User: A helix-borne tryptophan stands out in this site on the Fe-S cluster protector protein from the Terrabacteria group. How does my minibinder meet it?

Target: MATIVCNRCHRRRKPLAEPPAGGDLGKAIVEHVCPACWDEWREMSARLINHYGLNLGLPDHRRELRRAMKEFLGLEE

Starting binder: NIVARYIKDILQRYGFLEKNLPKKRAKRYWKKVKKLIKKAKKEPKAHIKELRELIAILNQEAMEADLKNLQ

Computed backbone of the complex, before any changes:
């Protein structure tokens, strides 16, 4: 099975089996983020939601969380 | 009133999920939401933890639905 070099942990790993997002973002995540680092983001996202009281029914809050995800995973630009 | 705030929080998150999940899954969440709201209106203090837990579940579902629906 093909491997990737993860943007966050910098190790050669198997990619995620399925893209966790649609479009170009999902492709970028599969290509650059290993499953362990994706799990770390999921754990961090829960902490951010709780700490900042995010309401993901609101588009501005979803946009901010996506921005934090890209920063955390090294997917900006 | 904390219970009323939590009920509002649940409904805001469910509103997004109703539009962004498959209809069968959205209906399954609606059944859970409706049942808990009825319980919480009858016995407000007894269900505060359940309300918070459902809010967390719906937030996680909203995050995943948001990502999956990107073009």
């Amino acid at each position: 099975m093909a491997t990737i070099v993860c943007n966050r942990c910098h190790r050669r790993r198997k990619p995620l089996a399925e893209p966790p997002a649609g479009g170009d973002l999902g492709k970028a995540i599969v290509e650059h983020v290993c499953p362990a680092c994706w799990d770390e983001w999921r754990e961090m996202s829960a902490r951010l939601i709780n700490h900042y009281g995010l309401n993901l029914g609101l588009p501005d809050h979803r946009r901010e969380l996506r921005r934090a995800m890209k920063e955390f995973l090294g997917l900006e630009e | 009133n904390i219970v009323a705030r939590y009920i509002k929080d649940i409904l805001q998150r469910y509103g997004f999920l109703e539009k962004n999940l498959p209809k069968k899954r959205a209906k399954r969440y609606w059944k859970k939401v409706k049942k808990l709201i009825k319980k919480a209106k009858k016995e407000p203090k007894a269900h505060i933890k359940e309300l918070r837990e459902l809010i967390a579940i719906l937030n996680q579902e909203a995050m995943e639905a948001d990502l999956k629906n990107l073009q």

Model: Binder helix 3 lies against that tryptophan, target W38, and its neighbours, while helix 1 reaches target N55 and R62. All structures and binding outcomes here are computed, not measured. Each candidate mutates the parent, the best binder so far.

User: What is the effect of Q to T at position 12 with L to F at 67?

Model: Binder Q12 hydrogen-bonds to target N55, and L67 nestles among target A21, W38, R66 and M69. The prediction is strongly unfavourable. No reliable pose emerges, and the pair cannot show which mutation is responsible.

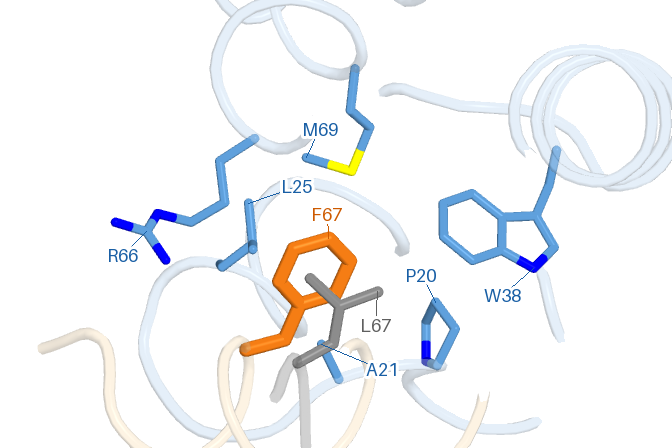
L to F at position 67, old side chain gray and new orange, with target A21, W38, R66 and M69 in blue. Here and below, any dashes link polar atoms that lie close in one sampled model; the text follows the consensus of the predictions, so the two can differ.

User: N to Y at position 59 with L to H at 67: tighter, looser or the same?

Model: Binder N59 hydrogen-bonds to the backbone of target L54 and L56, and L67 meets target W38. Much looser, as modelled, with no trustworthy placement. Tyrosine may be too bulky, or histidine too polar.

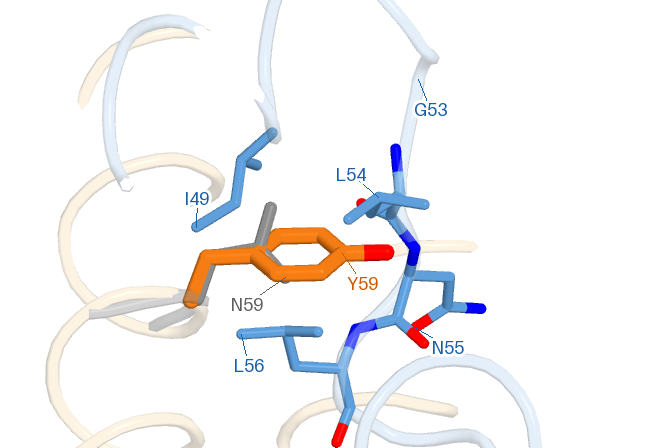
N to Y at position 59, overlaid on the parent's pose, with target I49, L54 and L56.

User: Will F to I at position 16 bind worse?

Model: Binder F16 rests against target R62. Yes, far worse by prediction, leaving the pose uncertain. A flat ring probably suits the arginine better than a short, branched chain.

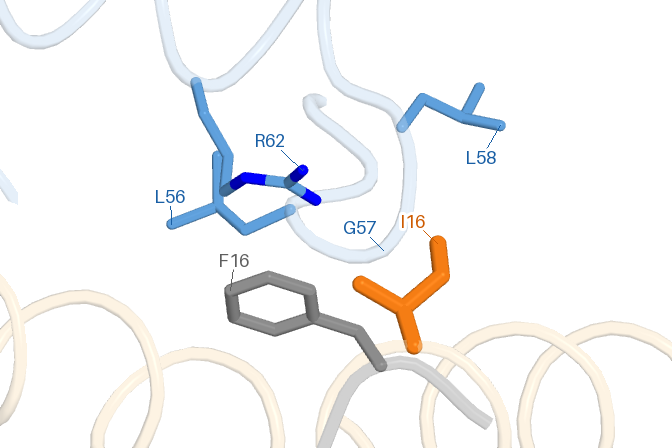
F to I at position 16, overlaid on the parent's pose, with target L56 and R62.

User: Characterise D to K at position 9 with Q to R at 60.

Model: Binder D9 has no lasting contact, and Q60 grazes target R42 and S45. Favourable: predicted binding improves, making this the parent. K9 brushes target N50, and R60 forms a salt bridge with target E43 despite lying against the positive R42. Binder N59 gains target A46, while R13 loses its hydrogen bonds. The bridge may help, but neither mutation is isolated.

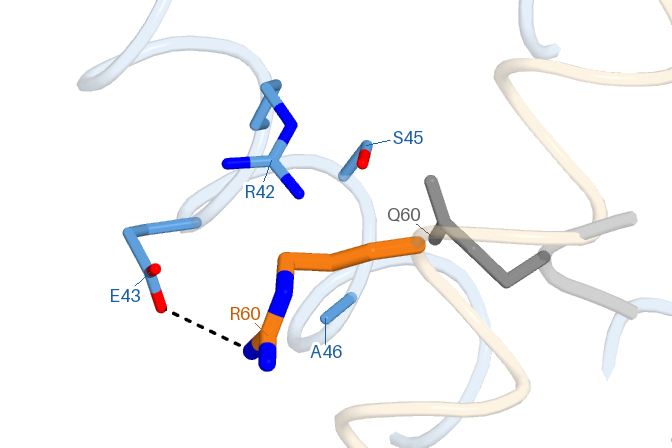
Q to R at position 60, with target R42 and E43.

User: Your verdict on W to E at position 30?

Model: Binder W30, in helix 2, makes no persistent target contact. Looser, by prediction. E30 makes none either, so contacts offer no explanation. Perhaps tryptophan supports the binder's fold.

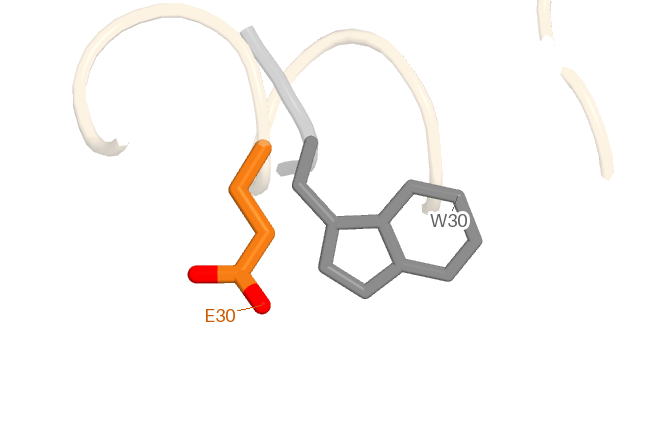
W to E at position 30, with no target residue near enough to draw.

User: Does N to S at position 1 with Q to S at 71 bind worse?

Model: At the binder's ends, N1 has no steady partner and Q71 skims target G22 and G23. No, it is predicted to bind better, and both mutations carry forward. The serines leave those contacts unchanged, so the gain is unexplained.

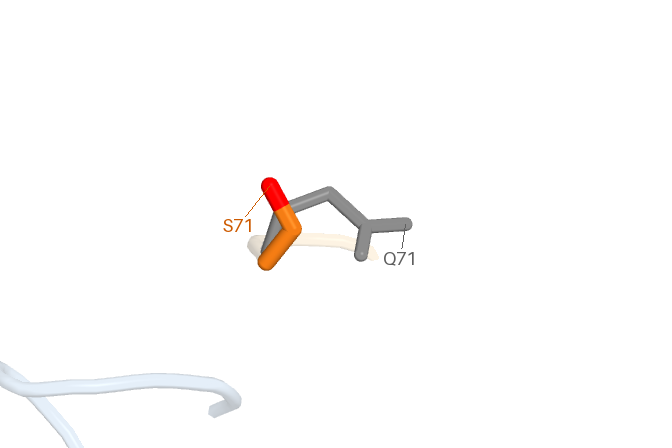
Q to S at position 71, with no target residue near enough to draw.

User: How do A to Y at position 56 and N to L at 59 affect binding?

Model: Binder A56 grazes target A46, whose backbone hydrogen-bonds to binder N59. Predicted binding suffers badly, without a dependable pose. Leucine's side chain cannot make that bond, and tyrosine may crowd the target helix.

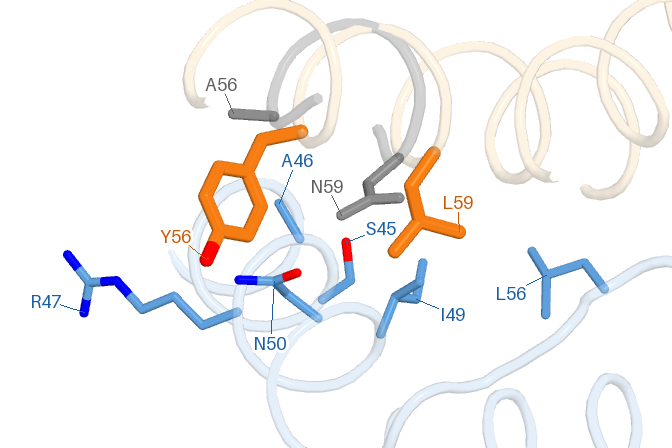
N to L at position 59 and A to Y at 56, overlaid on the parent's pose, with target A46 and I49.

User: Tighter or looser with E to K at position 64 and S to Q at 71?

Model: Binder E64 forms a salt bridge with target R42, and S71 skims target G22 and G23. Far looser in the model, with placement unresolved. Lysine plausibly repels R42, though the reversion at 71 may contribute.

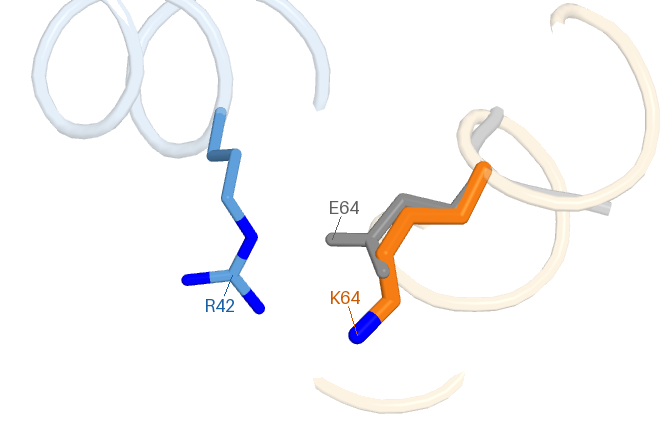
E to K at position 64, overlaid on the parent's pose, with target R42.

User: Is L to R at position 70 going to bind worse?

Model: L70, in the binder's tail, leans on target G22 and R66. Yes, much worse is expected, and no clear pose forms. Replacing a nonpolar contact with a positive charge beside R66 probably causes repulsion.

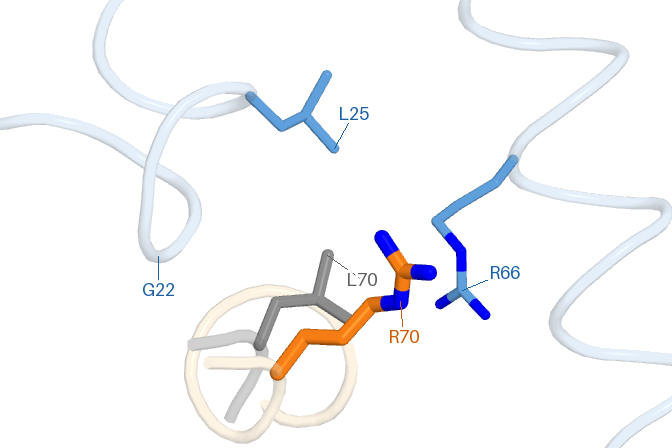
L to R at position 70, with target G22, L25 and R66.

User: Characterise M to L at position 63 with D to F at 66.

Model: Binder M63 sits among target W41, R42, S45 and L65, while D66 pairs with target R62 and R66. The computed effect is very unfavourable, with no reliable pose. Phenylalanine cannot form those salt bridges, and leucine may fit less well than flexible methionine.

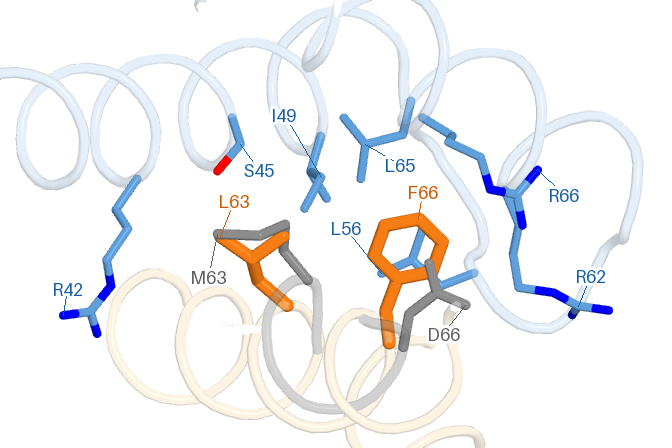
M to L at position 63 and D to F at 66, with target S45, R62, L65 and R66.

User: Your verdict on R to W at position 13 with N to Y at 59?

Model: Binder R13 brushes target I49, N50 and L54, and N59 bonds to the backbone of target A46. Far looser, as predicted, with no settled placement. Tyrosine at 59 is again suspect, though not isolated.

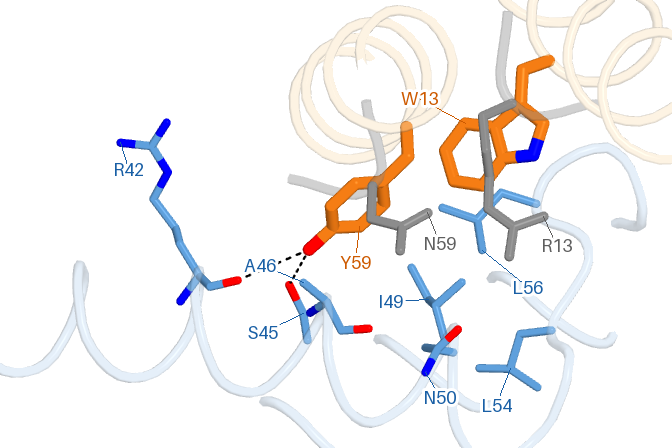
N to Y at position 59 and R to W at 13, with target A46, I49 and L54.

User: Will R to Y at position 60 with D to E at 66 bind worse?

Model: Binder R60 forms a salt bridge with target E43, as D66 does with target R62 and R66. Yes, far worse in the prediction, and the pose is doubtful. Tyrosine removes a charge, while glutamate keeps one but may overreach.

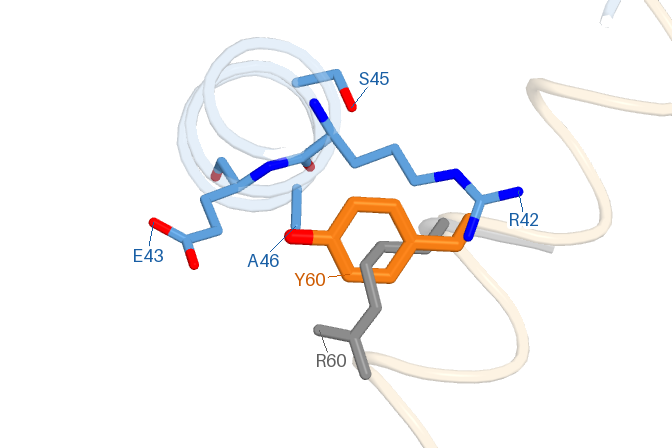
R to Y at position 60, with target R42, E43 and A46.

User: What is the effect of R to I at position 13?

Model: Binder R13 only grazes target I49, N50 and L54. Favourable: modelled binding improves, and this becomes the parent. I13 lightly meets target N55, L56 and G57. Binder K9 trades its hydrogen bond with target N50 for the G53 backbone, and binder N59 regains the target L54 backbone, although F16 loses target L56 and G57. A smaller, uncharged residue may let this target loop settle differently.

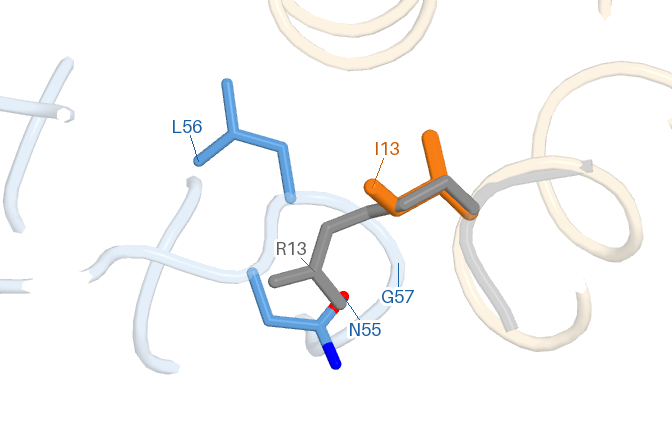
R to I at position 13, the earlier binder overlaid on the candidate's pose, with target N55, L56 and G57.

User: R to Q at position 60 with A to W at 62: tighter, looser or the same?

Model: Binder R60 now sits near the like-charged target R42, and A62 touches target L56. Much looser, by prediction. Q60 bonds to the target R42 backbone and W62 covers target L56 and G57, but binder K9 and Q12 lose their hold on target G53 and N55. Tryptophan may wedge that loop away from helix 1.

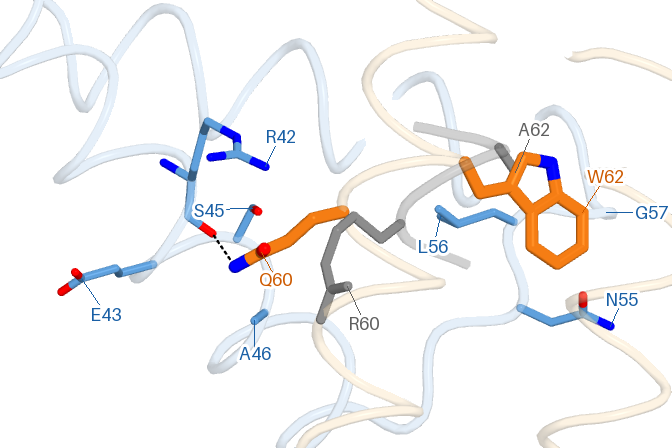
R to Q at position 60 and A to W at 62, with target R42, L56 and G57.

User: Does I to S at position 13 with L to I at 67 bind worse?

Model: Binder I13 skims the target's N55 loop, and L67 occupies the pocket at target W38. Yes, predicted binding is worse. S13 hydrogen-bonds to target N55 and I67 adds target L25, while binder K9 loses its bond to target G53. These contacts do not clearly explain the decline.

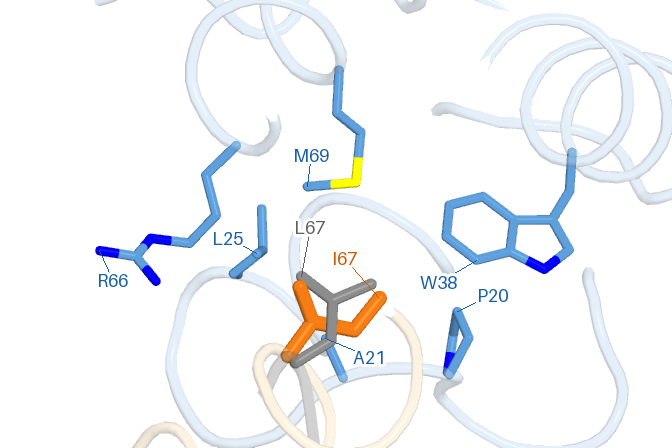
L to I at position 67, with target L25, W38 and M69.

User: Characterise F to Q at position 16 with N to W at 59.

Model: Binder F16 lies against target R62, and N59 bonds to the target's L54 and L56 backbone. Predicted binding suffers greatly, with no credible pose. Losing the ring at 16 or overfilling the space at 59 could each account for it.

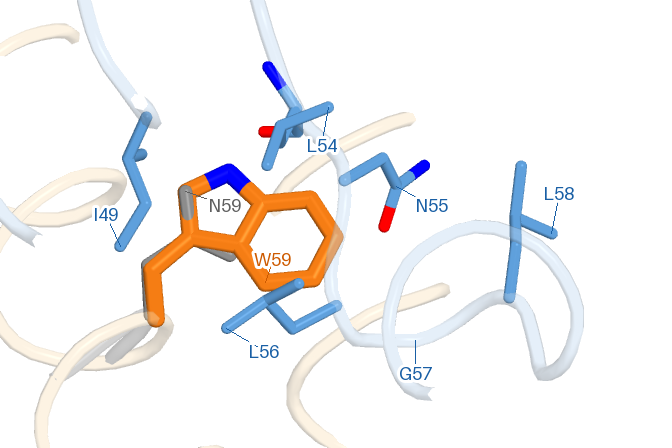
N to W at position 59, overlaid on the parent's pose, with target I49, L54 and L56.

User: Your verdict on K to D at position 9 with Q to E at 12?

Model: Binder K9 bonds to the target G53 backbone, and Q12 to target N55. About the same, as computed, so the parent stays. Both acids hydrogen-bond to N55, whose amide apparently accepts varied polar partners.

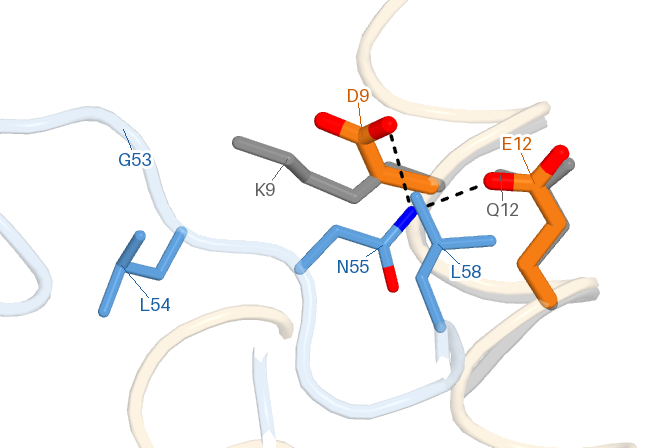
Q to E at position 12 and K to D at 9, with target G53 and N55.

User: Will K to D at position 9 alone bind worse?

Model: Binder K9 touches target N55 as well as G53. No, it is predicted to bind about equally, and K9 is kept. D9 hydrogen-bonds to N55, probably offsetting the lost bond. This also suggests that glutamate at 12 changes little.

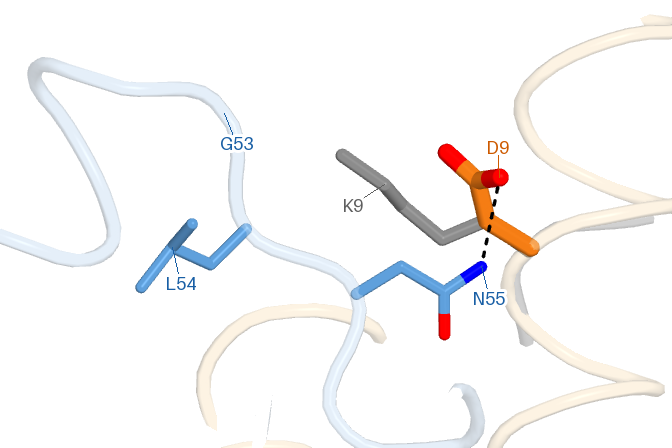
K to D at position 9, with target G53, L54 and N55.

User: What is the effect of L to F at position 67 alone?

Model: Binder L67 contacts target A21, W38, R66 and M69, and its backbone bonds to that of target G22. The prediction is strongly unfavourable. F67 keeps all those partners, so contacts alone do not explain it. The pocket probably suits leucine's shape better than a larger, rigid ring.

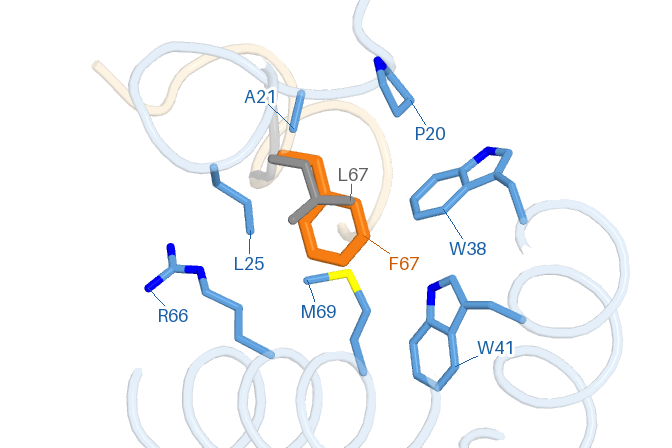
L to F at position 67, with target A21, W38, R66 and M69.

User: Which design is best overall?

Model: The candidate combining S1, K9, I13, R60 and S71. It is predicted to bind far better than the start, with a confidently modelled interface.

Final binder: SIVARYIKKILQIYGFLEKNLPKKRAKRYWKKVKKLIKKAKKEPKAHIKELRELIAILNREAMEADLKNLS

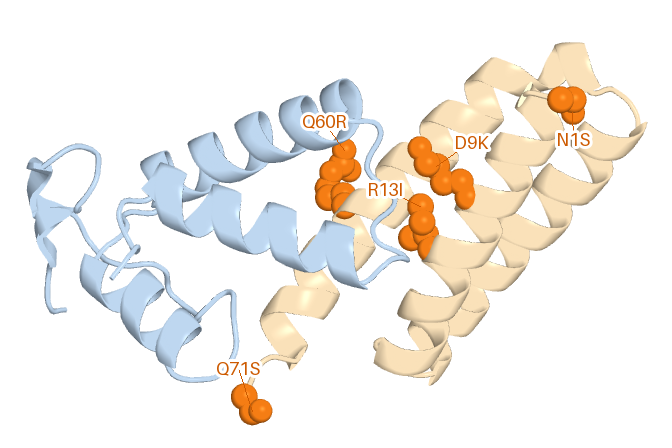
The final complex, target pale blue and binder pale orange, with side chains that differ from the start as orange spheres.

User: What does this target want from a binder?

Model: The predictions favour keeping the core and tuning its edges. Single mutations support binder leucine at 67 in the target W38 pocket, phenylalanine at 16 against target R62, and leucine at 70 beside target R66. They also favour isoleucine over arginine at 13.

With less certainty, paired mutations point to asparagine at 59 for bonding to the target backbone, a small residue at 62 and methionine at 63. They likewise support binder E64 facing target R42, and binder D66 facing target R62 and R66. Positions 9 and 12 tolerate acidic replacements that still hydrogen-bond to target N55.

The predictions argue against bulky rings at 59, 62 and 67, positive charge at 64 or 70, and glutamate in place of binder W30, even though it lies off the interface.